Mutating a helical minibinder against a putative pre-16S rRNA nuclease

The target was a bacterial protein annotated as a putative pre-16S rRNA nuclease, possibly a single domain of it.

Target sequence: MRILGMDYGRRRLGFAVSDETALIARPLPTYRRSHAPATDLAHVARLTRSLDIHAVVIGLPLHMNGSKGEMAQEVEAFAARLKSEISVPIHFWDERLSSHEAERVLLEGDVKRKDRKLLRDGLAATLILQGYLDHQRQQATPCEPPPADD

Starting binder, 72 residues: NSDDSERNRKIKRIIRDLIKSFREFKRRNGTDEDDIQFFLSMMVILIPILRRNGQPDLLRRLLRFMREIFRD

In silico complex, binder last:
Amino acid sequence: MRILGMDYGRRRLGFAVSDETALIARPLPTYRRSHAPATDLAHVARLTRSLDIHAVVIGLPLHMNGSKGEMAQEVEAFAARLKSEISVPIHFWDERLSSHEAERVLLEGDVKRKDRKLLRDGLAATLILQGYLDHQRQQATPCEPPPADD
Amino acid sequence: NSDDSERNRKIKRIIRDLIKSFREFKRRNGTDEDDIQFFLSMMVILIPILRRNGQPDLLRRLLRFMREIFRD
């Protein structure tokens, strides 16, 4: 059951895909958007078919206070059009939910500021998808024992 | 439990294949920004998982590998 992650941008669409057991996300090549929205939608639909995708997860870029800006509205409009082109469900994922762990890893690995900027452009879809996958797994394991009390 | 053990085995295999693939690619072509972005993306995903799963030897190996990428 593969899941596709997408990071929406005005000039580029970022992609990631999970393994067949929906555990680990990996990045896919970034798609440079065309001047024709229908071409962009067809590209996403083709990825969904060629990778045997069972769901699409799209990042929702909310303001830090949780409100929707213009970009979040564009994402929702794109998803609404995409829904008519694919036969699998579309989920949104709040991009704010995943960022601290990524920053901690970059600091632990001694990743410089310039290189972090490069990763942000190529990493966003992967973090979106992995955040979603981790959340789904936590809901699927309700019997995990709590730590013992003193 | 058995699900965590299977997941850990898959993650260990992915990491082994990732390191092997990077070293083979670097040997043939050198390292460029696209390769660095891909491998770092995978490390940003995998390191938190390894920390939660309590795999310190593999975590230490990935952090050392990550620093190796940035040497140049």

The site combined a loop and strand, running from target Asp19 to Pro29, with a largely helical surface between Glu101 and Gln138. The binder's second helix lay across it, flanked by the first and third. All structures were computed, and every statement about binding was a prediction drawn from the modeled interface, not a measurement. Each step mutated the template, meaning the best design so far, and was compared with it.

1. p.Glu33Phe + p.Arg51Tyr. In the binder's second helix, Glu33 had rested against target Leu118, while Arg51 had formed a salt bridge with target Glu108 near the like-charged Arg104. Predicted binding was far weaker, and the mutations were dropped. No reliable complex emerged. Losing the salt bridge may have mattered, but either aromatic ring could have been responsible.

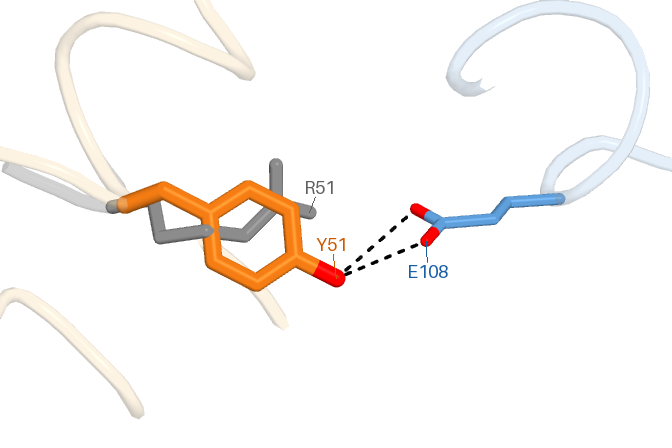
The site of p.Arg51Tyr beside target Glu108, with the old side chain in gray, the new one in orange and target residues in blue. These views use one predicted model apiece and draw its polar contacts as dashes; only those that persist from model to model count as bonds in the text.

2. p.Phe38Leu + p.Arg52Tyr. Binder Phe38 had lain against target Pro27, and Arg52, further along the second helix, had paired with target Glu101 and Asp134. The variant scored far below the template. Its placement on the target was uncertain, although tyrosine could not have replaced arginine's positive charge between those acids.

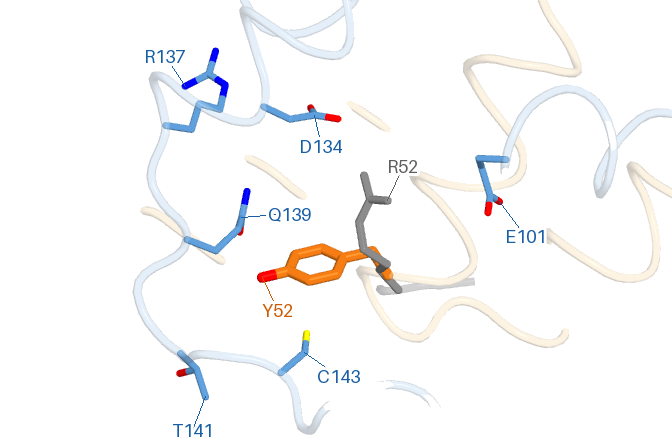
The site of p.Arg52Tyr, with target Glu101, Asp134 and Arg137.

3. p.Val44Phe + p.Arg67His. Binder Val44 had sat among target Ala102, Val105, Leu106 and Leu123. In the third helix, Arg67 had hydrogen-bonded to the backbone of target Glu108 and touched Gly109. Computed binding went down sharply, with no trustworthy docked structure. Phenylalanine was possibly too large for valine's hydrophobic niche, and histidine possibly too short to reach the backbone.

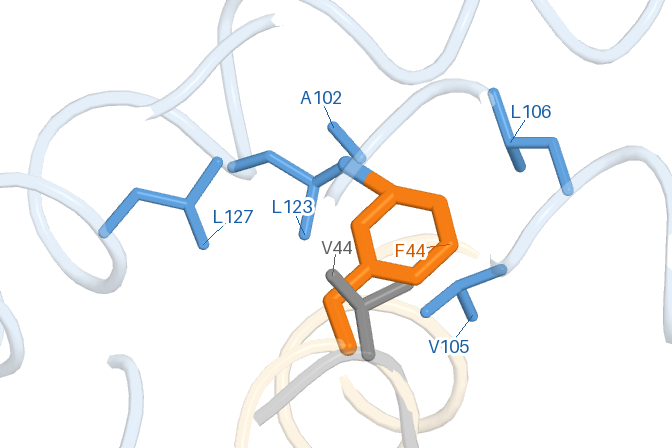
The site of p.Val44Phe among target Ala102, Val105, Leu106 and Leu123.

4. p.Ile14Tyr + p.Pro48Met. Binder Ile14, in the first helix, had touched target Ile24, and Pro48, in the second, had met target Glu101 and Val105. This pair outperformed the starting design in silico and became the template. Tyr14 stayed on Ile24, while Met48 reached target Ser98, Glu101, Ala102 and Leu127. Binder Ile49 gained a contact with target Gln130, though Ile11 and Met66 lost packing. Methionine probably filled more of the surface and, unlike proline, supported regular helical hydrogen bonding, but its contribution was not isolated.

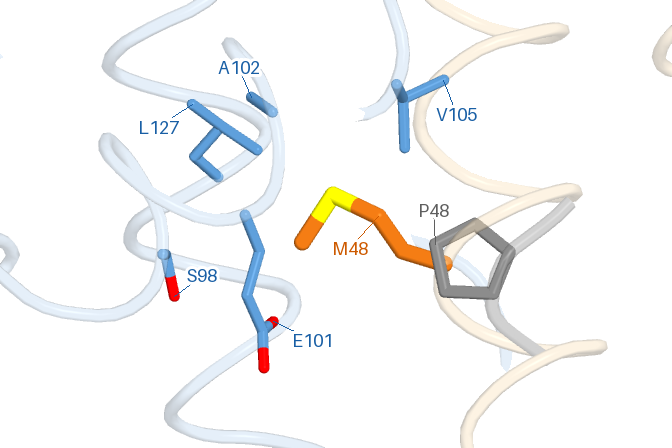
Close-up of p.Pro48Met with target Ser98, Glu101, Ala102, Val105 and Leu127.

5. p.Arg51His + p.Phe70Tyr. Binder Arg51 had bridged to target Glu108, and Phe70, late in the third helix, had leaned on target Val111. The variant underperformed heavily in silico and could not be placed with confidence. Shorter and mostly neutral, histidine was a poor substitute in a salt bridge, and tyrosine's hydroxyl may have been unwelcome beside a hydrophobic partner.

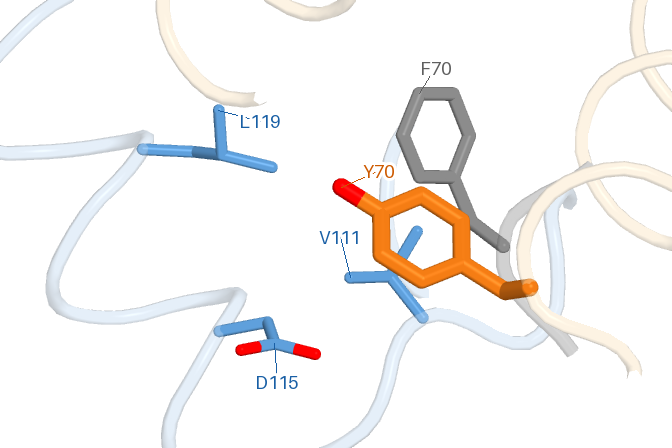
The site of p.Phe70Tyr, with target Val111, Asp115 and Leu119.

6. p.Glu33Arg + p.Arg71Asp. Binder Glu33 had contacted target Leu118, and Arg71, in the terminal loop, had grazed target Asp110 and Lys112. Predicted binding was weaker. Arg33 still met Leu118, but Asp71 held no lasting contact, and binder Ser41 left target Pro27. Placing an acid near Asp110 may have contributed.

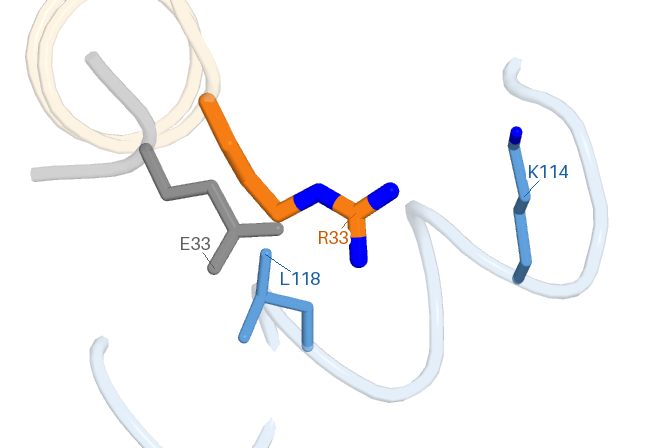
Close-up of p.Glu33Arg with target Lys114 and Leu118.

7. p.Lys10Gln + p.Phe38Asp. In the first helix, binder Lys10 had hydrogen-bonded to target Thr21 and touched Leu23, while Phe38 had covered target Arg26 and Pro27. Computed binding went down. Gln10 retained only Leu23, and Asp38 only Pro27. The lost hydrogen bond and the smaller side chain over the strand were both plausible causes.

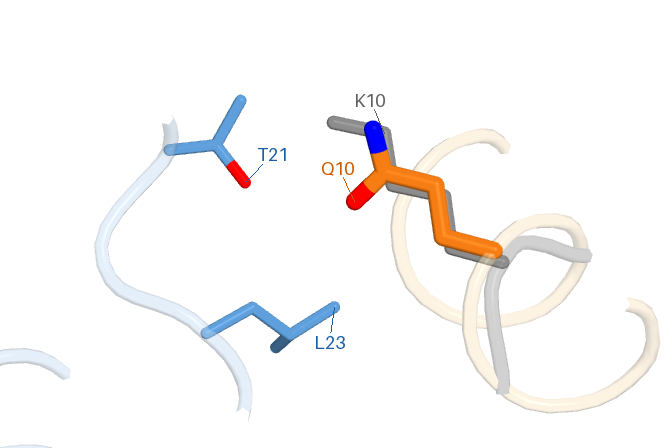
Close-up of p.Lys10Gln with target Thr21 and Leu23.

8. p.Tyr14Leu + p.Glu33Leu + p.Met48Thr. Binder Tyr14 had touched target Ile24, Glu33 had touched Leu118, and Met48 had spanned Ser98, Glu101, Ala102 and Leu127. The variant scored well below the template. Both leucines kept the old partners, and binder Arg7 gained a salt bridge to target Asp134, but Thr48 only brushed Glu101 and Val105. Together with step 4, this suggested that position 48 needed a long hydrophobic side chain, although position 14 had changed both times too.

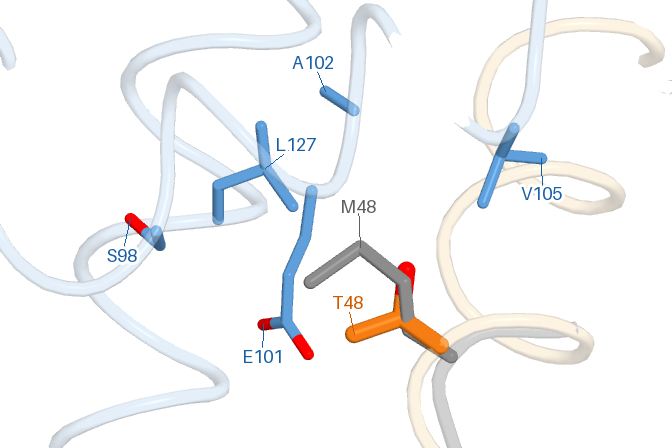
Close-up of p.Met48Thr with target Ser98, Glu101, Ala102, Val105 and Leu127.

9. p.Ile11Val + p.Glu33Lys. Binder Ile11 had lightly touched target Leu23 and Ile24, and Glu33 had rested on Leu118. The pair underperformed in silico. Val11 only skimmed Ile24, and Lys33 found no stable partner. New salt bridges from binder Asp4 and Arg7 to target Arg137 and Asp134, respectively, apparently did not make up for the thinner packing.

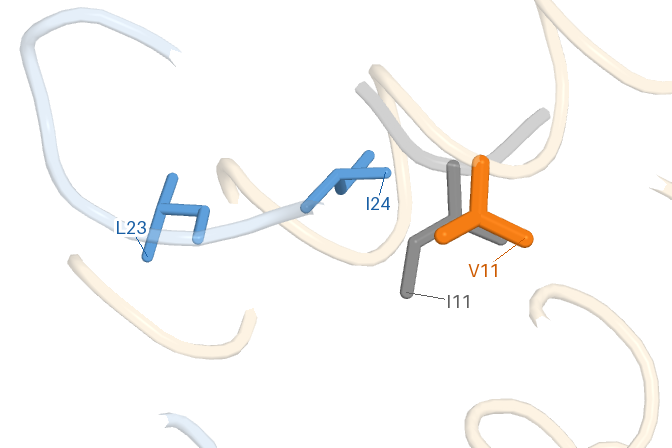
Close-up of p.Ile11Val with target Leu23 and Ile24.

10. p.Phe38Arg + p.Arg52Lys. Binder Phe38 had lain over target Arg26 and Pro27, and Arg52 had both packed against and paired with target Asp134. Predicted binding was weaker than the template's. Arg38 kept Pro27, but Lys52 hardly reached Asp134, and binder Lys10 lost target Leu23. Despite a few gains elsewhere, the missing salt bridge suggested that charge alone was insufficient at position 52, where arginine offered more reach and a broader hydrogen-bonding group.

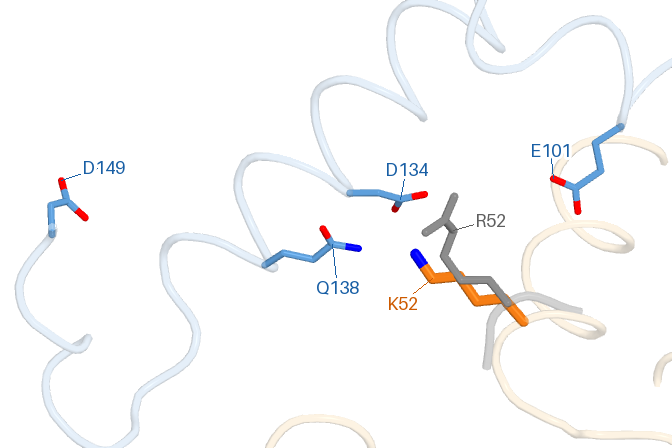
Close-up of p.Arg52Lys with target Glu101, Asp134 and Gln138.

11. p.Lys10Gln + p.Ser41Asp. Binder Lys10 had engaged target Thr21 and Leu23, and Ser41, midway along the second helix, had touched target Pro27. Computed binding fell steeply. Gln10 made only glancing contacts, while Asp41 lay against target Leu123. Burying a carboxylate beside leucine was probably costly, which would fit the larger drop than in step 7, where Gln10 also appeared.

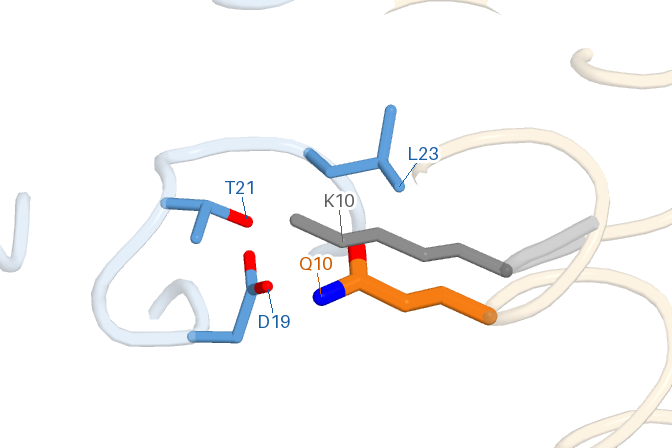
Close-up of p.Lys10Gln with target Asp19, Thr21 and Leu23.

12. p.Lys10Arg + p.Phe38Arg + p.Ser41Ile. Binder Lys10 had contacted target Thr21 and Leu23, Phe38 had covered Arg26 and Pro27, and Ser41 had reached only Pro27. Predicted binding was stronger, and all three mutations entered the template. Arg10 lay against Thr21 and Leu23, and Arg38 stayed on Pro27. Ile41 nestled among target Pro27, Leu119, Gly122, Leu123 and Thr126, and binder Met66 regained target Val105. Filling that largely nonpolar pocket was the likeliest benefit, consistent with the result for aspartate there, though no variant tested it alone.

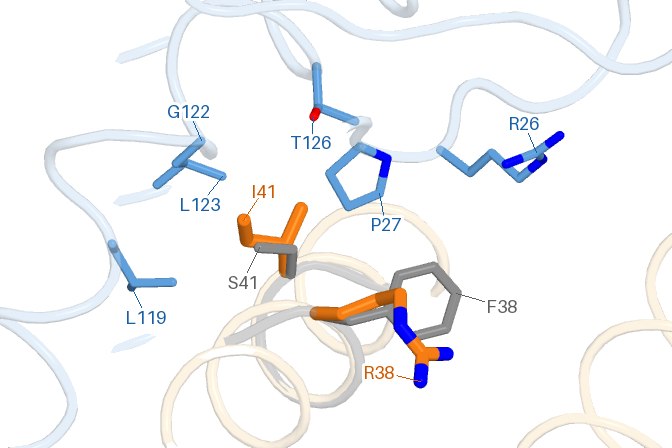
Close-up of p.Ser41Ile and p.Phe38Arg with target Arg26, Pro27, Leu119, Gly122, Leu123 and Thr126.

13. p.Gln37Arg + p.Leu63Val. Binder Gln37 had touched target Leu118 and hydrogen-bonded to its backbone, and Leu63, in the third helix, had met target Glu108. Computed binding was essentially unchanged, so the template stayed. Arg37 kept Leu118 but moved the hydrogen bond to the backbone of target Asp121, while Val63 remained on Glu108. The old interactions seemed to have been traded for equivalent ones.

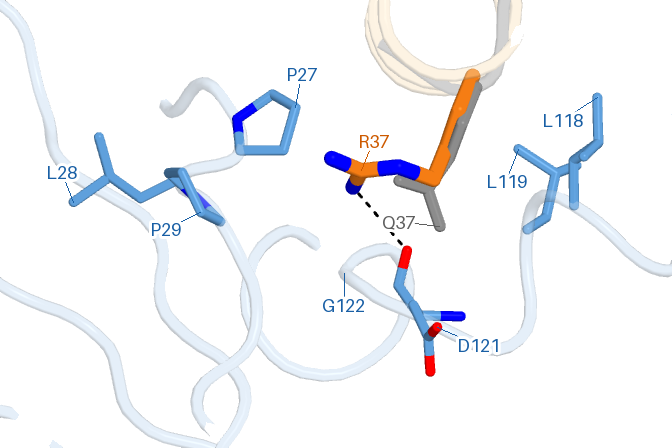
Close-up of p.Gln37Arg with target Leu118, Leu119, Asp121 and Gly122.

14. p.Glu33Ile + p.Leu46Asp. In the second helix, binder Glu33 had rested on target Leu118, and Leu46 had just reached target Ile24. The variant scored far below the template and yielded no dependable binding geometry. Aspartate may have been unfavorable beside Ile24, or may have disturbed packing between the binder's own helices.

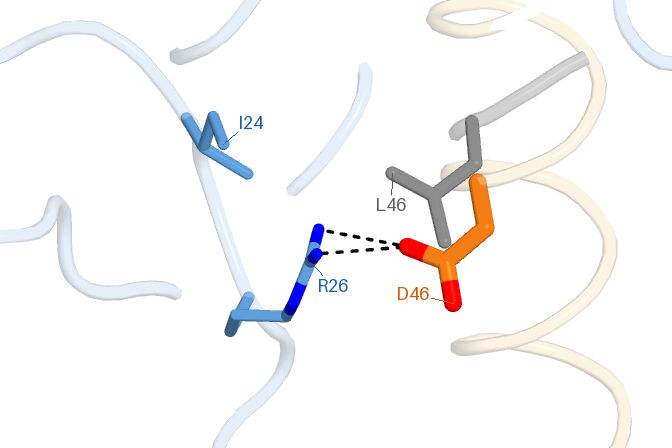
The site of p.Leu46Asp, with target Ile24 and Arg26.

15. p.Gln37Arg + p.Met42Ile + p.Leu46Asn. Binder Gln37 had hydrogen-bonded to the backbone of target Leu118, Met42 had stretched along Ala25, Arg26 and Pro27, and Leu46 had brushed Ile24. Predicted binding was much weaker. Arg37 touched Leu118 without a hydrogen bond, Ile42 kept only Pro27, Asn46 remained marginal, and binder Ile36 lost Leu118. Since Arg37 had been tolerated in step 13, reduced strand coverage or a polar residue at position 46 seemed the likelier cause.

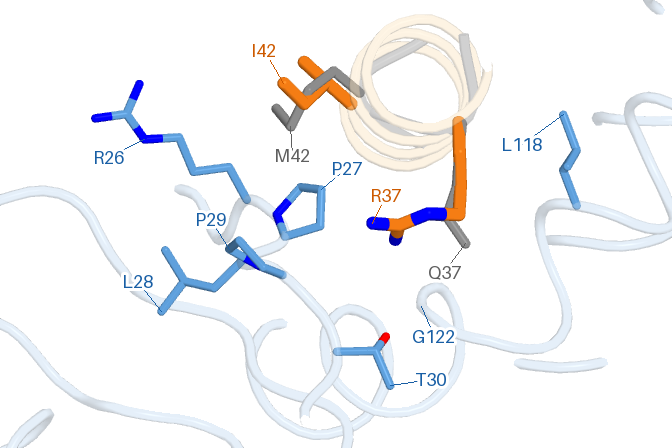
Close-up of p.Gln37Arg and p.Met42Ile with target Arg26, Pro27, Leu28 and Leu118.

16. p.Met42Tyr + p.Leu59Arg. Binder Met42 had run along target Ala25, Arg26 and Pro27, whereas Leu59, in the third helix, had made no persistent target contact. Computed binding went up, and both mutations were carried forward. Tyr42 lay against target Ile24 and Arg26, and Arg59 formed a salt bridge with target Glu108. Binder Tyr14 also gained a hydrogen bond to target Asp19, although Glu33 and Ile36 let go of Leu118. The broad ring and the new charge pair may each have helped.

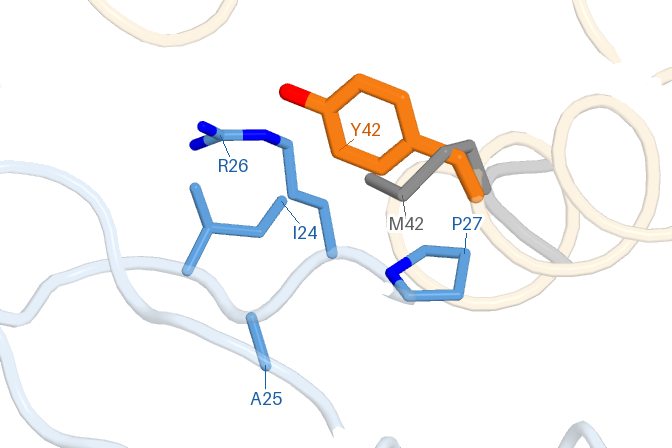
Close-up of p.Met42Tyr with target Ile24, Ala25, Arg26 and Pro27.

17. p.Gln37Ser + p.Ile49Ala. In the second helix, binder Gln37 had touched target Leu119, and Ile49 had touched target Gln130. The variant scored above the template and replaced it. Ser37 met target Leu118 and hydrogen-bonded to its backbone, while Ala49 only grazed Ile24. Binder Ile11, Glu33 and Phe70 picked up target Ile24, Leu118 and Asp115, respectively, though Ile45 lost Ile24. The smaller side chains perhaps let the helices settle more comfortably.

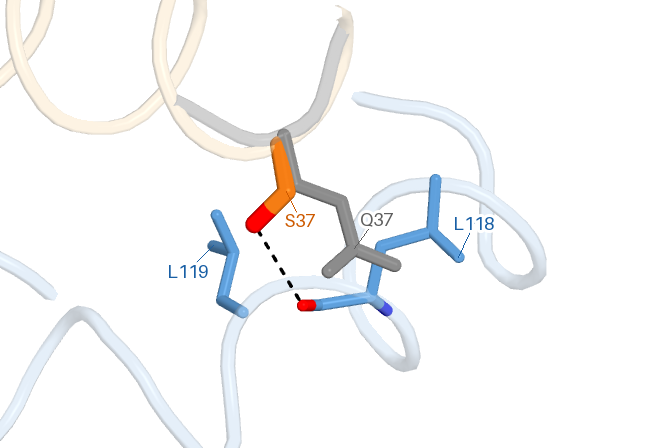
Close-up of p.Gln37Ser with target Leu118 and Leu119.

18. p.Arg7Lys + p.Glu33Asp + p.Leu46Phe. Binder Arg7 had touched target Leu23 near the like-charged Arg137, Glu33 had met Leu118, and Leu46 had met Ile24. The variant underperformed by a wide margin in silico. Lys7 and Phe46 kept their packing partners, but the shorter Asp33 lost Leu118. Amid scattered gains, binder Ile11, Arg38 and Ile41 lost target Ile24, Leu28 and Gly122, respectively. Phenylalanine may have crowded the interface, but the contacts did not clearly explain so large a drop.

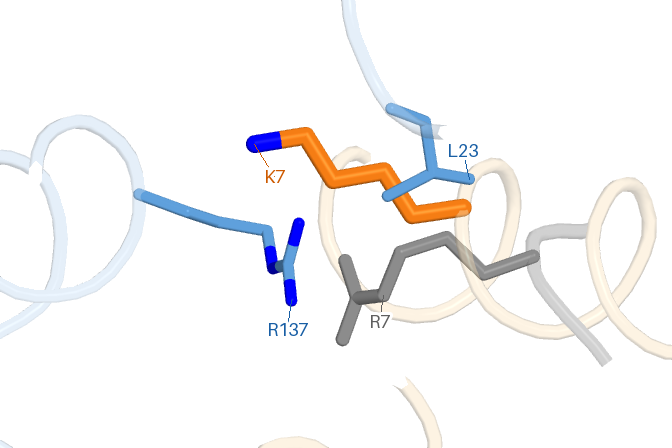
Close-up of p.Arg7Lys with target Leu23 and Arg137.

The best design came from step 17. It far outperformed the starting binder in silico, with a confidently modeled interface, and carried p.Lys10Arg + p.Ile14Tyr + p.Gln37Ser + p.Phe38Arg + p.Ser41Ile + p.Met42Tyr + p.Pro48Met + p.Ile49Ala + p.Leu59Arg.

Final binder: NSDDSERNRRIKRYIRDLIKSFREFKRRNGTDEDDISRFLIYMVILIMALRRNGQPDLRRRLLRFMREIFRD

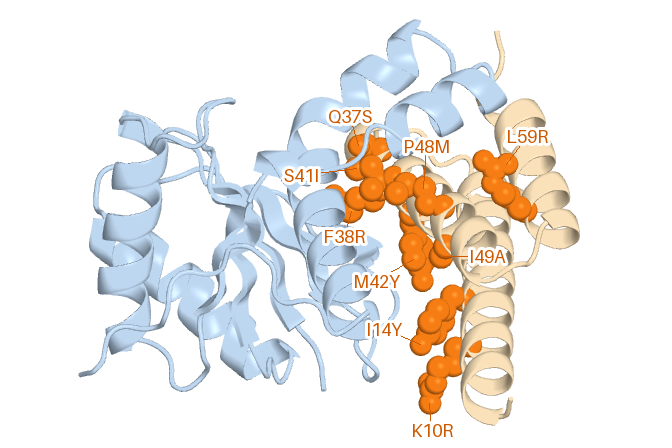
The final complex, with the target in pale blue, the binder in pale orange and side chains that differ from the start as orange spheres.

The predictions favored a well-fitted hydrophobic face on the binder's second helix: isoleucine at 41 between target Pro27 and Leu123, compact valine at 44 against Ala102, Val105 and Leu106, and a long methionine at 48 reaching Leu127. Binder Leu40, Ile45 and Ile47 completed that face but were never varied. Binder Tyr14, Tyr42 and Leu46 covered target Ile24, while small residues at 37 and 49 were favored together, with Ser37 bonding to the target backbone.

Around this core, the models favored arginines facing the target's acids: binder Arg10 with Glu20, Arg51 with Glu101, Arg52 with Glu101 and Asp134, Arg59 with Glu108, and Arg71 with Asp110. Predicted binding was weaker in variants with an acid at 41, a bulky ring at 44, a short side chain at 48 or glutamine at 10, and with every tested replacement of binder Glu33, Leu46, Arg51 or Arg52. Because mutations always came in groups, these preferences remained inferences about individual positions.